The target is a DUF3806 domain-containing protein from Alteromonadaceae.

Target sequence: MESIQTLMEESAQDAVNYANENYEVVLDYSFDSVKSADAIVQLLSDTVIDDQTMFTLSYIFGAYLGEVYRREREGEWLYVEATDSEPPQTFFKHGEKTFALPSKVYHVLNGSSDETLTEYMWKLFDSSQTH

Starting minibinder sequence: QEEVVEELWEIIKEVVEENGEEDEEEDDEIFRRFMRGQIRTMLRIAEEQGLDPEEFVESFKDEVEENPHGKSFADLFHLLLRIVLRASR

Folding the sequences together gives this model.
Amino acid sequence: MESIQTLMEESAQDAVNYANENYEVVLDYSFDSVKSADAIVQLLSDTVIDDQTMFTLSYIFGAYLGEVYRREREGEWLYVEATDSEPPQTFFKHGEKTFALPSKVYHVLNGSSDETLTEYMWKLFDSSQTH
Amino acid sequence: QEEVVEELWEIIKEVVEENGEEDEEEDDEIFRRFMRGQIRTMLRIAEEQGLDPEEFVESFKDEVEENPHGKSFADLFHLLLRIVLRASR
Repeated sequence: MESIQTLMEESAQDAVNYANENYEVVLDYSFDSVKSADAIVQLLSDTVIDDQTMFTLSYIFGAYLGEVYRREREGEWLYVEATDSEPPQTFFKHGEKTFALPSKVYHVLNGSSDETLTEYMWKLFDSSQTH
Repeated sequence: QEEVVEELWEIIKEVVEENGEEDEEEDDEIFRRFMRGQIRTMLRIAEEQGLDPEEFVESFKDEVEENPHGKSFADLFHLLLRIVLRASR
């Protein structure tokens, strides 16, 4: 799965570039930077976003969050092909747990999430605390 | 290789328009840069695994033909991913 890792790493860099170019925010892959990414996504959620931009933002910021997590806890990206009943999905996998990070960003962007990205990621980090 | 990136991008746009997906405006700059960058990297990866750019394009056309309706940009992106990941097996 080296190919999906490379593609997701590039997607995360796209979020870094976007944040810098449009908000003068530096995303440095630190745990604290999740708050910065969350702030950008919250600002965007108050705007009208077309489907193409929604897909892009969800994917690049989802990739960014996974790369932040991977640097702290390890993990890998997993692509799951579509089935007759399920759409294709890109998951971040840590141990036996899978995180639908692009989908979570999508729901925050469209106002359907009951938590912020910061709250969500803190739960993921807390549940995977290493000794 | 940039010629193939452009060809794939144009096919994606044509398919989305033909399937009635609403694209009221010109493509957003962030979306276009993202898609073209991903396509470029997918082509490079696929070529390293022995799938040359023309074979990649043919495979993509075959995938699209098997599903001629209801193709969004996201759906087509996932078809591209399928091809590159199969080449990497």

All structures and changes in binding described here are computed by a model, and none is measured.

## Candidate 1: F34V and L85M

With F34V and L85M, the binder ranks worse than the starting design, which remains the baseline. In that design, F34 on helix 2 lies against the target's F55, T56, Y59 and I60, while L85 on helix 4 meets target S3, I4 and Y79. The edited binder cannot be placed reliably, so its contacts are unknown. Valine is plausibly too short to cover the largely hydrophobic patch beneath F34, although L85M may share the responsibility.

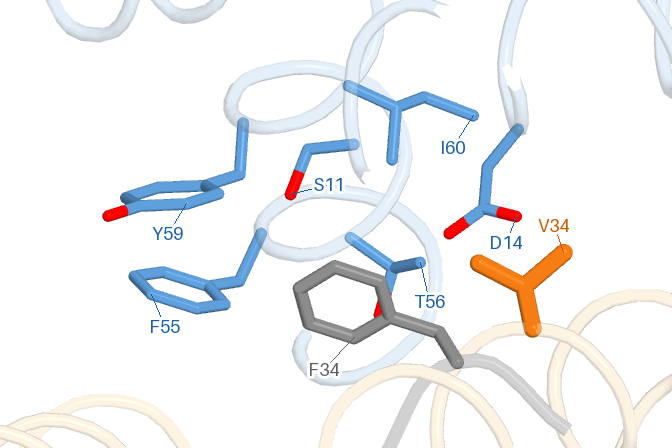
The F34V edit, with the old side chain in gray, the new one in orange and target residues, including F55, T56, Y59 and I60, in blue. Dashes in these pictures mark polar contacts in a single prediction; the text follows the consensus of the predictions, so the two can differ.

## Candidate 2: Q38R

The single edit Q38R is predicted to be beneficial and enters the baseline. Glutamine at this helix 2 position forms a hydrogen bond with target S11, whereas arginine lies along target E10 and forms salt bridges with E10 and D14. These acidic residues sit about a helical turn apart, and a long, positively charged side chain appears well suited to spanning them. Elsewhere, binder H78 loses its hydrogen bond to target Y79.

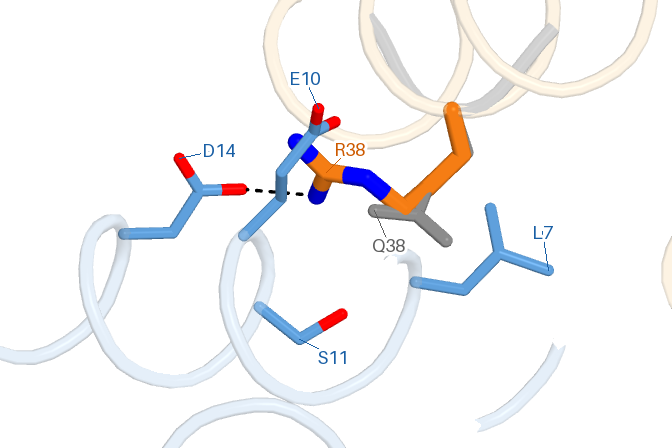
Q38R beside target L7, E10, S11 and D14.

## Candidate 3: L81A

L81A ranks far worse than the baseline and is discarded. The leucine, on helix 4, rests against target I4 and Y79, but alanine makes no lasting contact. The size of the penalty suggests that burying this nonpolar surface is an important part of the modelled interface.

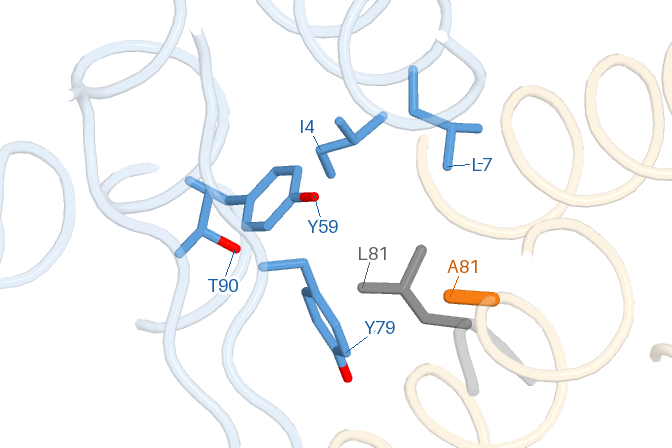
L81A among target I4, L7, Y59, Y79 and T90.

## Candidate 4: E24Q

The loop edit E24Q is predicted to be neutral and is not carried forward. Glutamate leans against target Q52, and glutamine forms a hydrogen bond with the same residue. A polar contact made from a loop may gain little, since water offers competing hydrogen bonds.

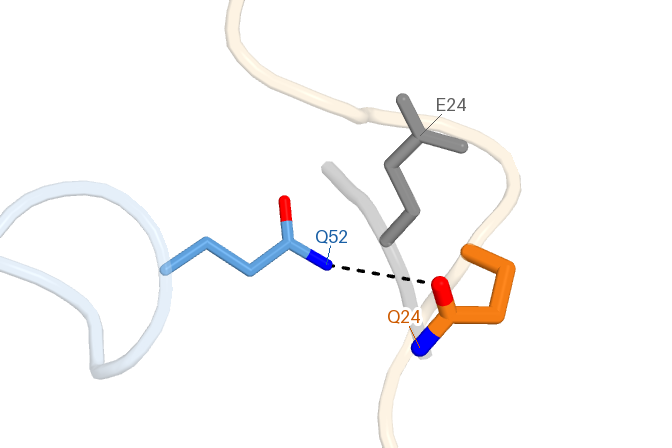
E24Q next to target Q52.

## Candidate 5: R33H

R33H, on helix 2, leaves the ranking about the same, so the baseline keeps arginine. A salt bridge with target E21 gives way to a hydrogen bond with target D14. Binder I30 also shifts from target T56 to I60, binder D28 is no longer close to the like-charged target D50, and binder L85 loses target S3. Either these changes offset one another or the salt bridge contributes little.

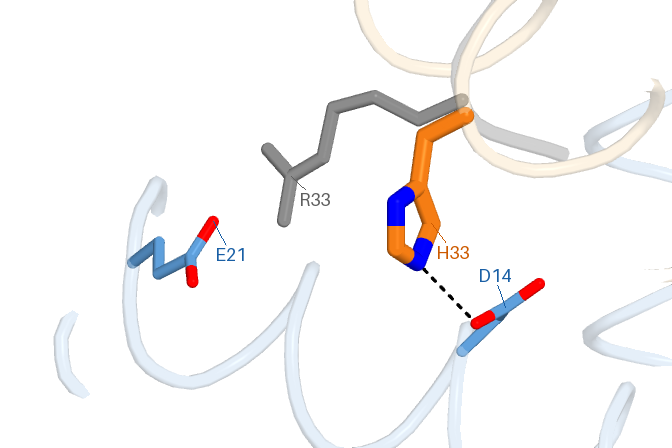
R33H with target D14 and E21.

## Candidate 6: F34M and S88G

Together, F34M and S88G are predicted to be strongly deleterious, and neither is kept. Methionine retains target T56 and I60 and reaches D14 and Y18, but gives up the aromatic F55 and Y59. Nearby contacts rearrange, with binder F31 moving from target Q52 to Y18, T53 and T56, and binder D28 losing its hydrogen bond to target T53. On helix 4, glycine removes the hydrogen bond from S88 to target S3. Lost aromatic packing would fit both this result and that of F34V, though neither candidate isolates position 34.

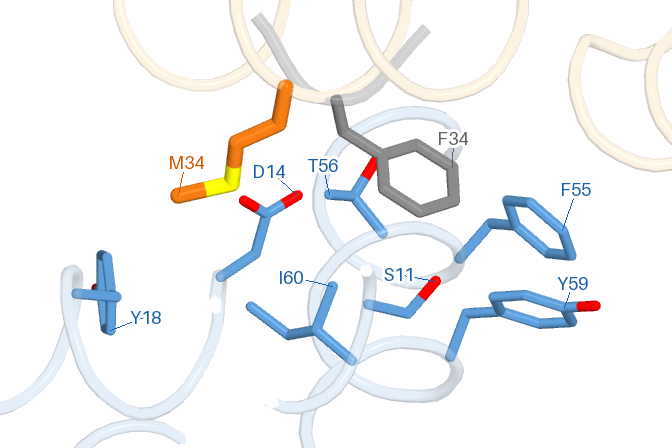
F34M with target residues including D14, Y18, F55, T56, Y59 and I60.

## Candidate 7: E22D and R38E

The candidate carrying E22D and R38E ranks far worse, and the baseline stands. Reversing the charge at position 38 removes the salt bridges to target E10 and D14. The glutamate forms a hydrogen bond with target S11 but brings its negative charge close to D14, and binder L85 loses target S3 and I4. In the loop, E22D relieves a like-charge approach to target D51, which should do little harm, so R38E is the likelier cause.

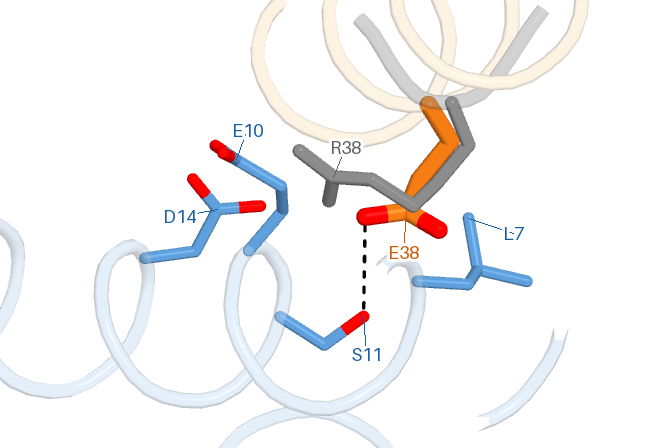
R38E facing target L7, E10, S11 and D14.

## Candidate 8: T41R

On its own, T41R is predicted to be strongly deleterious and is rejected. The threonine on helix 2 fits against target L7 and E10 and forms a hydrogen bond with E10, a mixed site that suits its methyl and hydroxyl groups. No dependable arrangement of the complex emerges with arginine. Although the nearby glutamate might seem to invite a positive charge, the helices probably approach too closely here for so large a residue.

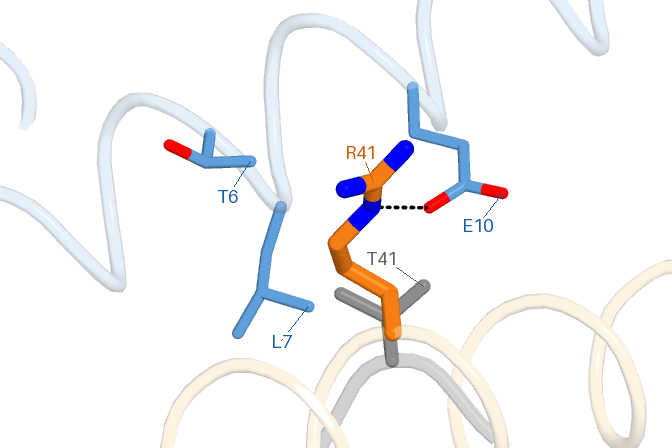
T41R alongside target T6, L7 and E10.

## Candidate 9: R38N and H78Y

Combining R38N with H78Y gives a design that ranks worse, and both edits are dropped. Asparagine only grazes target L7, S11 and D14 and cannot replace the arginine's salt bridges. On helix 4, tyrosine keeps the histidine's contacts with target Y79 and P88, adds F55, Y59 and Q89, and makes a backbone hydrogen bond with Y79. The loss at position 38 may outweigh this broader footprint, but the effect of tyrosine alone is unknown.

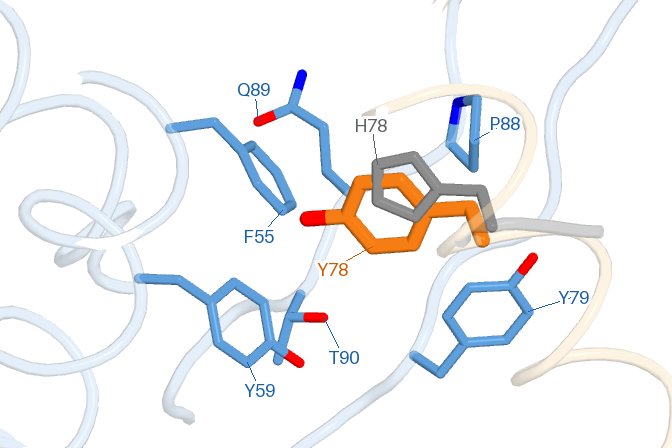
H78Y amid target F55, Y59, Y79, P88, Q89 and T90.

## Candidate 10: E26L and A74I

The pair E26L and A74I ranks better, and both edits join Q38R in the baseline. On helix 4, isoleucine meets target F55 as alanine does, but offers the ring more nonpolar surface, and the adjacent binder F73 gains contacts with target D51 and F55. In the loop, L26 brushes target Q52, whereas glutamate has no persistent partner. Binder L85 loses target S3 and I4, and binder R86 loses a salt bridge with target E81. Fuller packing around F55 is a reasonable explanation, although the two edits cannot be separated.

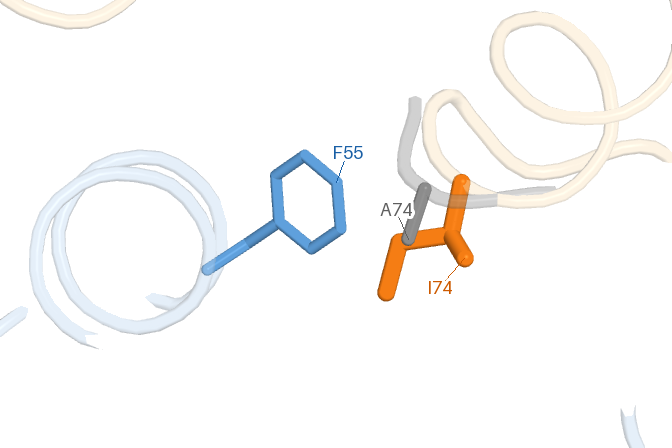
A74I beside target F55.

## Candidate 11: G37R

G37R is predicted to be deleterious, so glycine stays at this helix 2 position. Glycine has only a glancing contact with target E10, while arginine lies against target D14 and forms a salt bridge with it. At the same time, binder F73 loses target D51 and F55. Because binder R38 already engages D14, an adjacent arginine may add more crowding and repulsion than attraction.

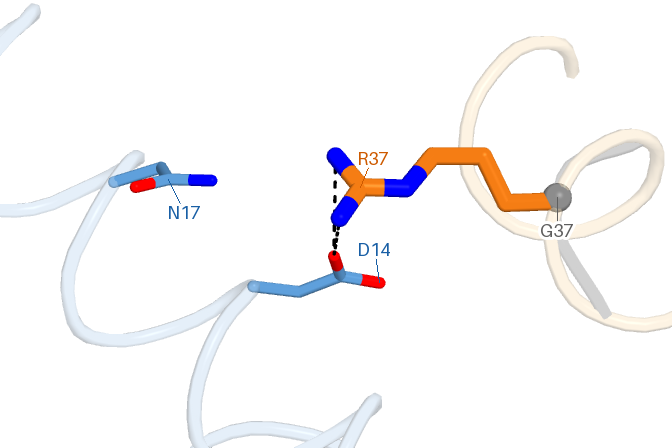
G37R near target D14 and N17.

## Candidate 12: I30W and L81R

Introducing I30W and L81R makes the design rank far worse, and neither edit survives. I30 on helix 2 touches target Y18, T53 and T56, of which tryptophan keeps only Y18. R81 preserves the leucine's contact with target Y79, adds Y59, and forms hydrogen bonds with Y59 and T90. Some contacts appear elsewhere, but binder F34 loses target F55 and binder D28 loses its hydrogen bond to target T53. An oversized ring at position 30, a partly buried charge at position 81, or both could account for the penalty.

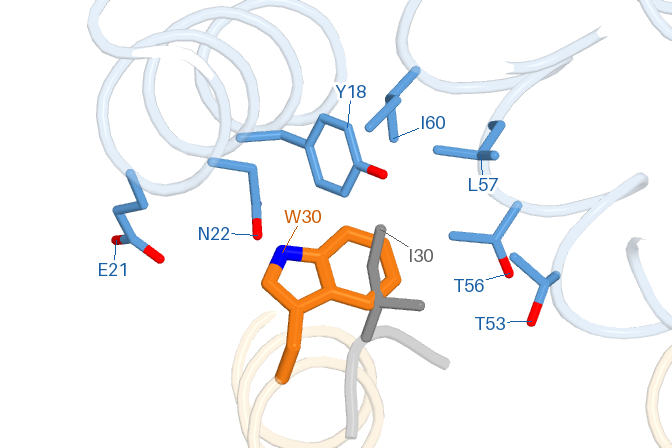
I30W with target residues including Y18, T53, T56 and L57.

## Candidate 13: E48D and S88M

E48D with S88M is predicted to be deleterious, leaving the baseline unchanged. Neither acidic residue at position 48, on helix 2, engages the target consistently. Methionine at position 88 still touches target S3 but lacks the serine's hydrogen bond. As with S88G, the result is compatible with a useful role for that hydroxyl, though aspartate could also destabilize helix 2.

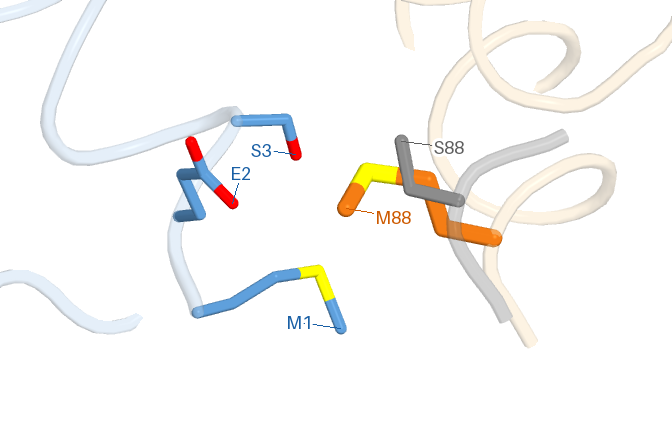
S88M by target M1, E2 and S3.

## Candidate 14: M42P and Q49M

Two helix 2 edits, M42P and Q49M, together rank far worse and are set aside. In the baseline, M42 rests on target L7 and Q49 has no stable partner on the target. The model finds no trustworthy placement for the edited binder. Proline is the main suspect, because it lacks the backbone amide hydrogen needed within a helix and could distort the segment bearing binder R38 and T41.

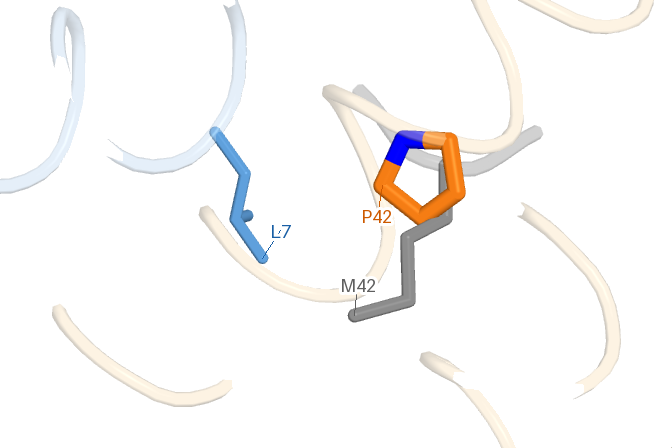
M42P opposite target L7.

## Candidate 15: R82V

The predicted effect of R82V is neutral, and the edit is not adopted. Arginine at this helix 4 position only skims target E81, whereas valine sits against it. Binder L85 regains target S3 and I4, and binder R86 recovers its salt bridge with E81. These added contacts do not explain the unchanged ranking and may simply carry little weight.

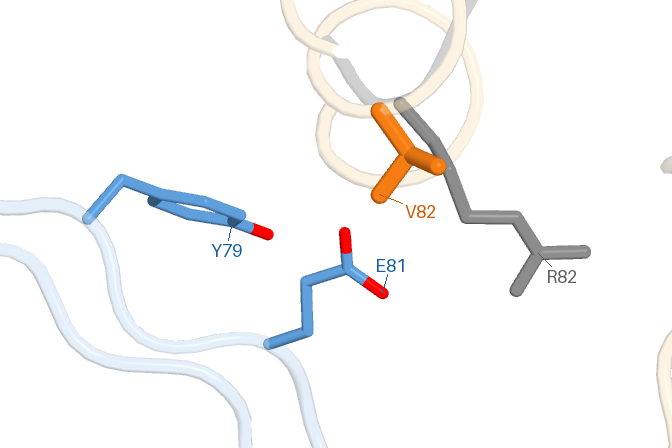
R82V with target Y79 and E81.

## Candidate 16: E21D and R38K

A binder with E21D and R38K ranks worse, so the baseline is retained. The binder's loop position 21 makes no sustained target contact in either form. Lysine keeps the salt bridge with target D14 and forms a hydrogen bond with S11, but no longer engages E10. Provided that E21D is harmless, positive charge alone seems insufficient, and the broader guanidinium group of arginine is better able to link E10 with D14.

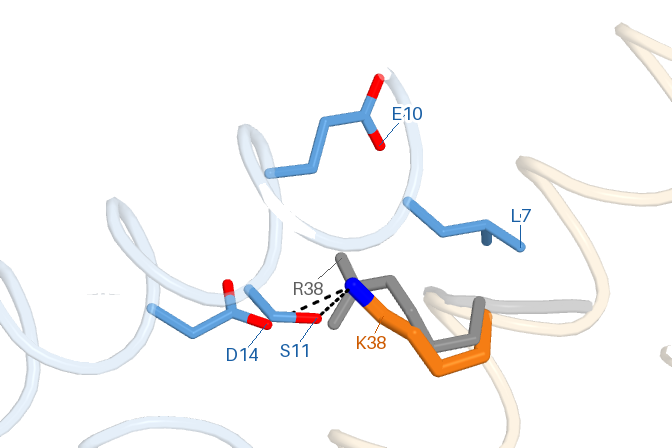
R38K beside target L7, E10, S11 and D14.

## Candidate 17: Q49H and V84F

Q49H and V84F are jointly predicted to be beneficial, and both are kept. Valine on helix 4 scarcely reaches target S3, while phenylalanine lies against S3 and L7. Position 49 has no regular target contact before or after. Binder I45 loses target S3, and binder F73 loses target D51 and F55. The gain probably comes from the ring covering nonpolar surface at L7, although a contribution from Q49H cannot be excluded.

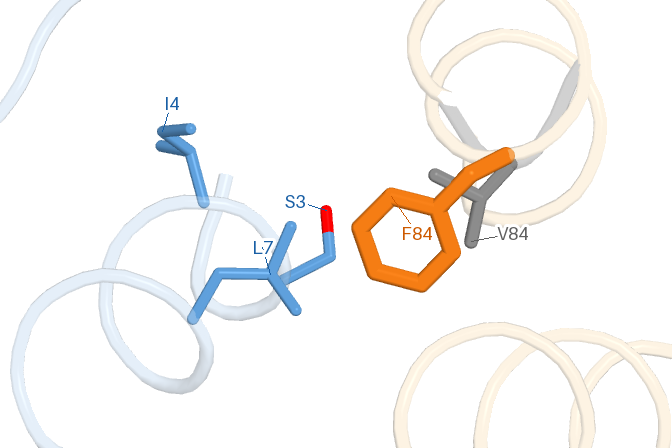
V84F alongside target S3, I4 and L7.

## The resulting design

The best design overall is candidate 17, which carries E26L, Q38R, Q49H, A74I and V84F. It ranks far better than the starting design, and its interface is predicted with confidence.

Final sequence: QEEVVEELWEIIKEVVEENGEEDEELDDEIFRRFMRGRIRTMLRIAEEHGLDPEEFVESFKDEVEENPHGKSFIDLFHLLLRIFLRASR

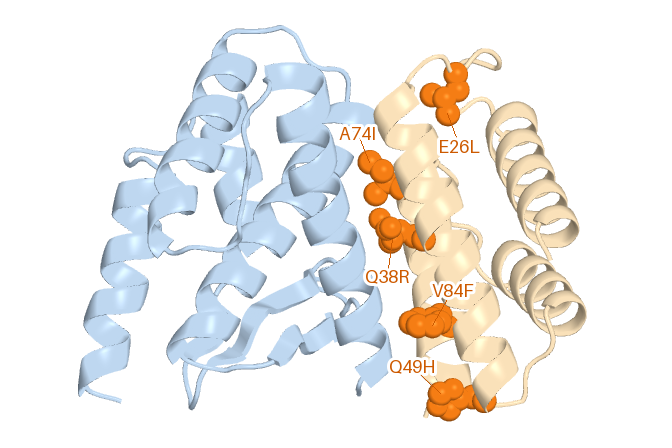
The whole final complex, with the target in pale blue, the binder in pale orange and the side chains that differ from the start as orange spheres.

The predictions favor a binder that presents a largely hydrophobic face from helices 2 and 4, with a well-placed positive charge. The clearest evidence comes from single edits, which support arginine at position 38 to span target E10 and D14, a compact threonine at 41 against target L7 and E10, and leucine at 81 against target Y79. Paired edits suggest, less directly, phenylalanine at 34 for the target patch of F55, T56, Y59 and I60, isoleucine at 30 near target Y18 and T56, and serine at 88 for a hydrogen bond to target S3. They also point to larger nonpolar side chains where small ones leave room, namely isoleucine at 74 against target F55 and phenylalanine at 84 against target S3 and L7.

The same predictions argue against trimming position 81 or placing arginine at 37 or 41. With the caution due to paired edits, they also disfavor a non-aromatic residue at 34, glutamate, asparagine or lysine at 38, tryptophan at 30, a charge at 81, and proline within helix 2. New hydrogen bonds or salt bridges do not by themselves improve predicted binding, and the favored designs extend nonpolar packing while preserving the arginine that links the target's E10 and D14.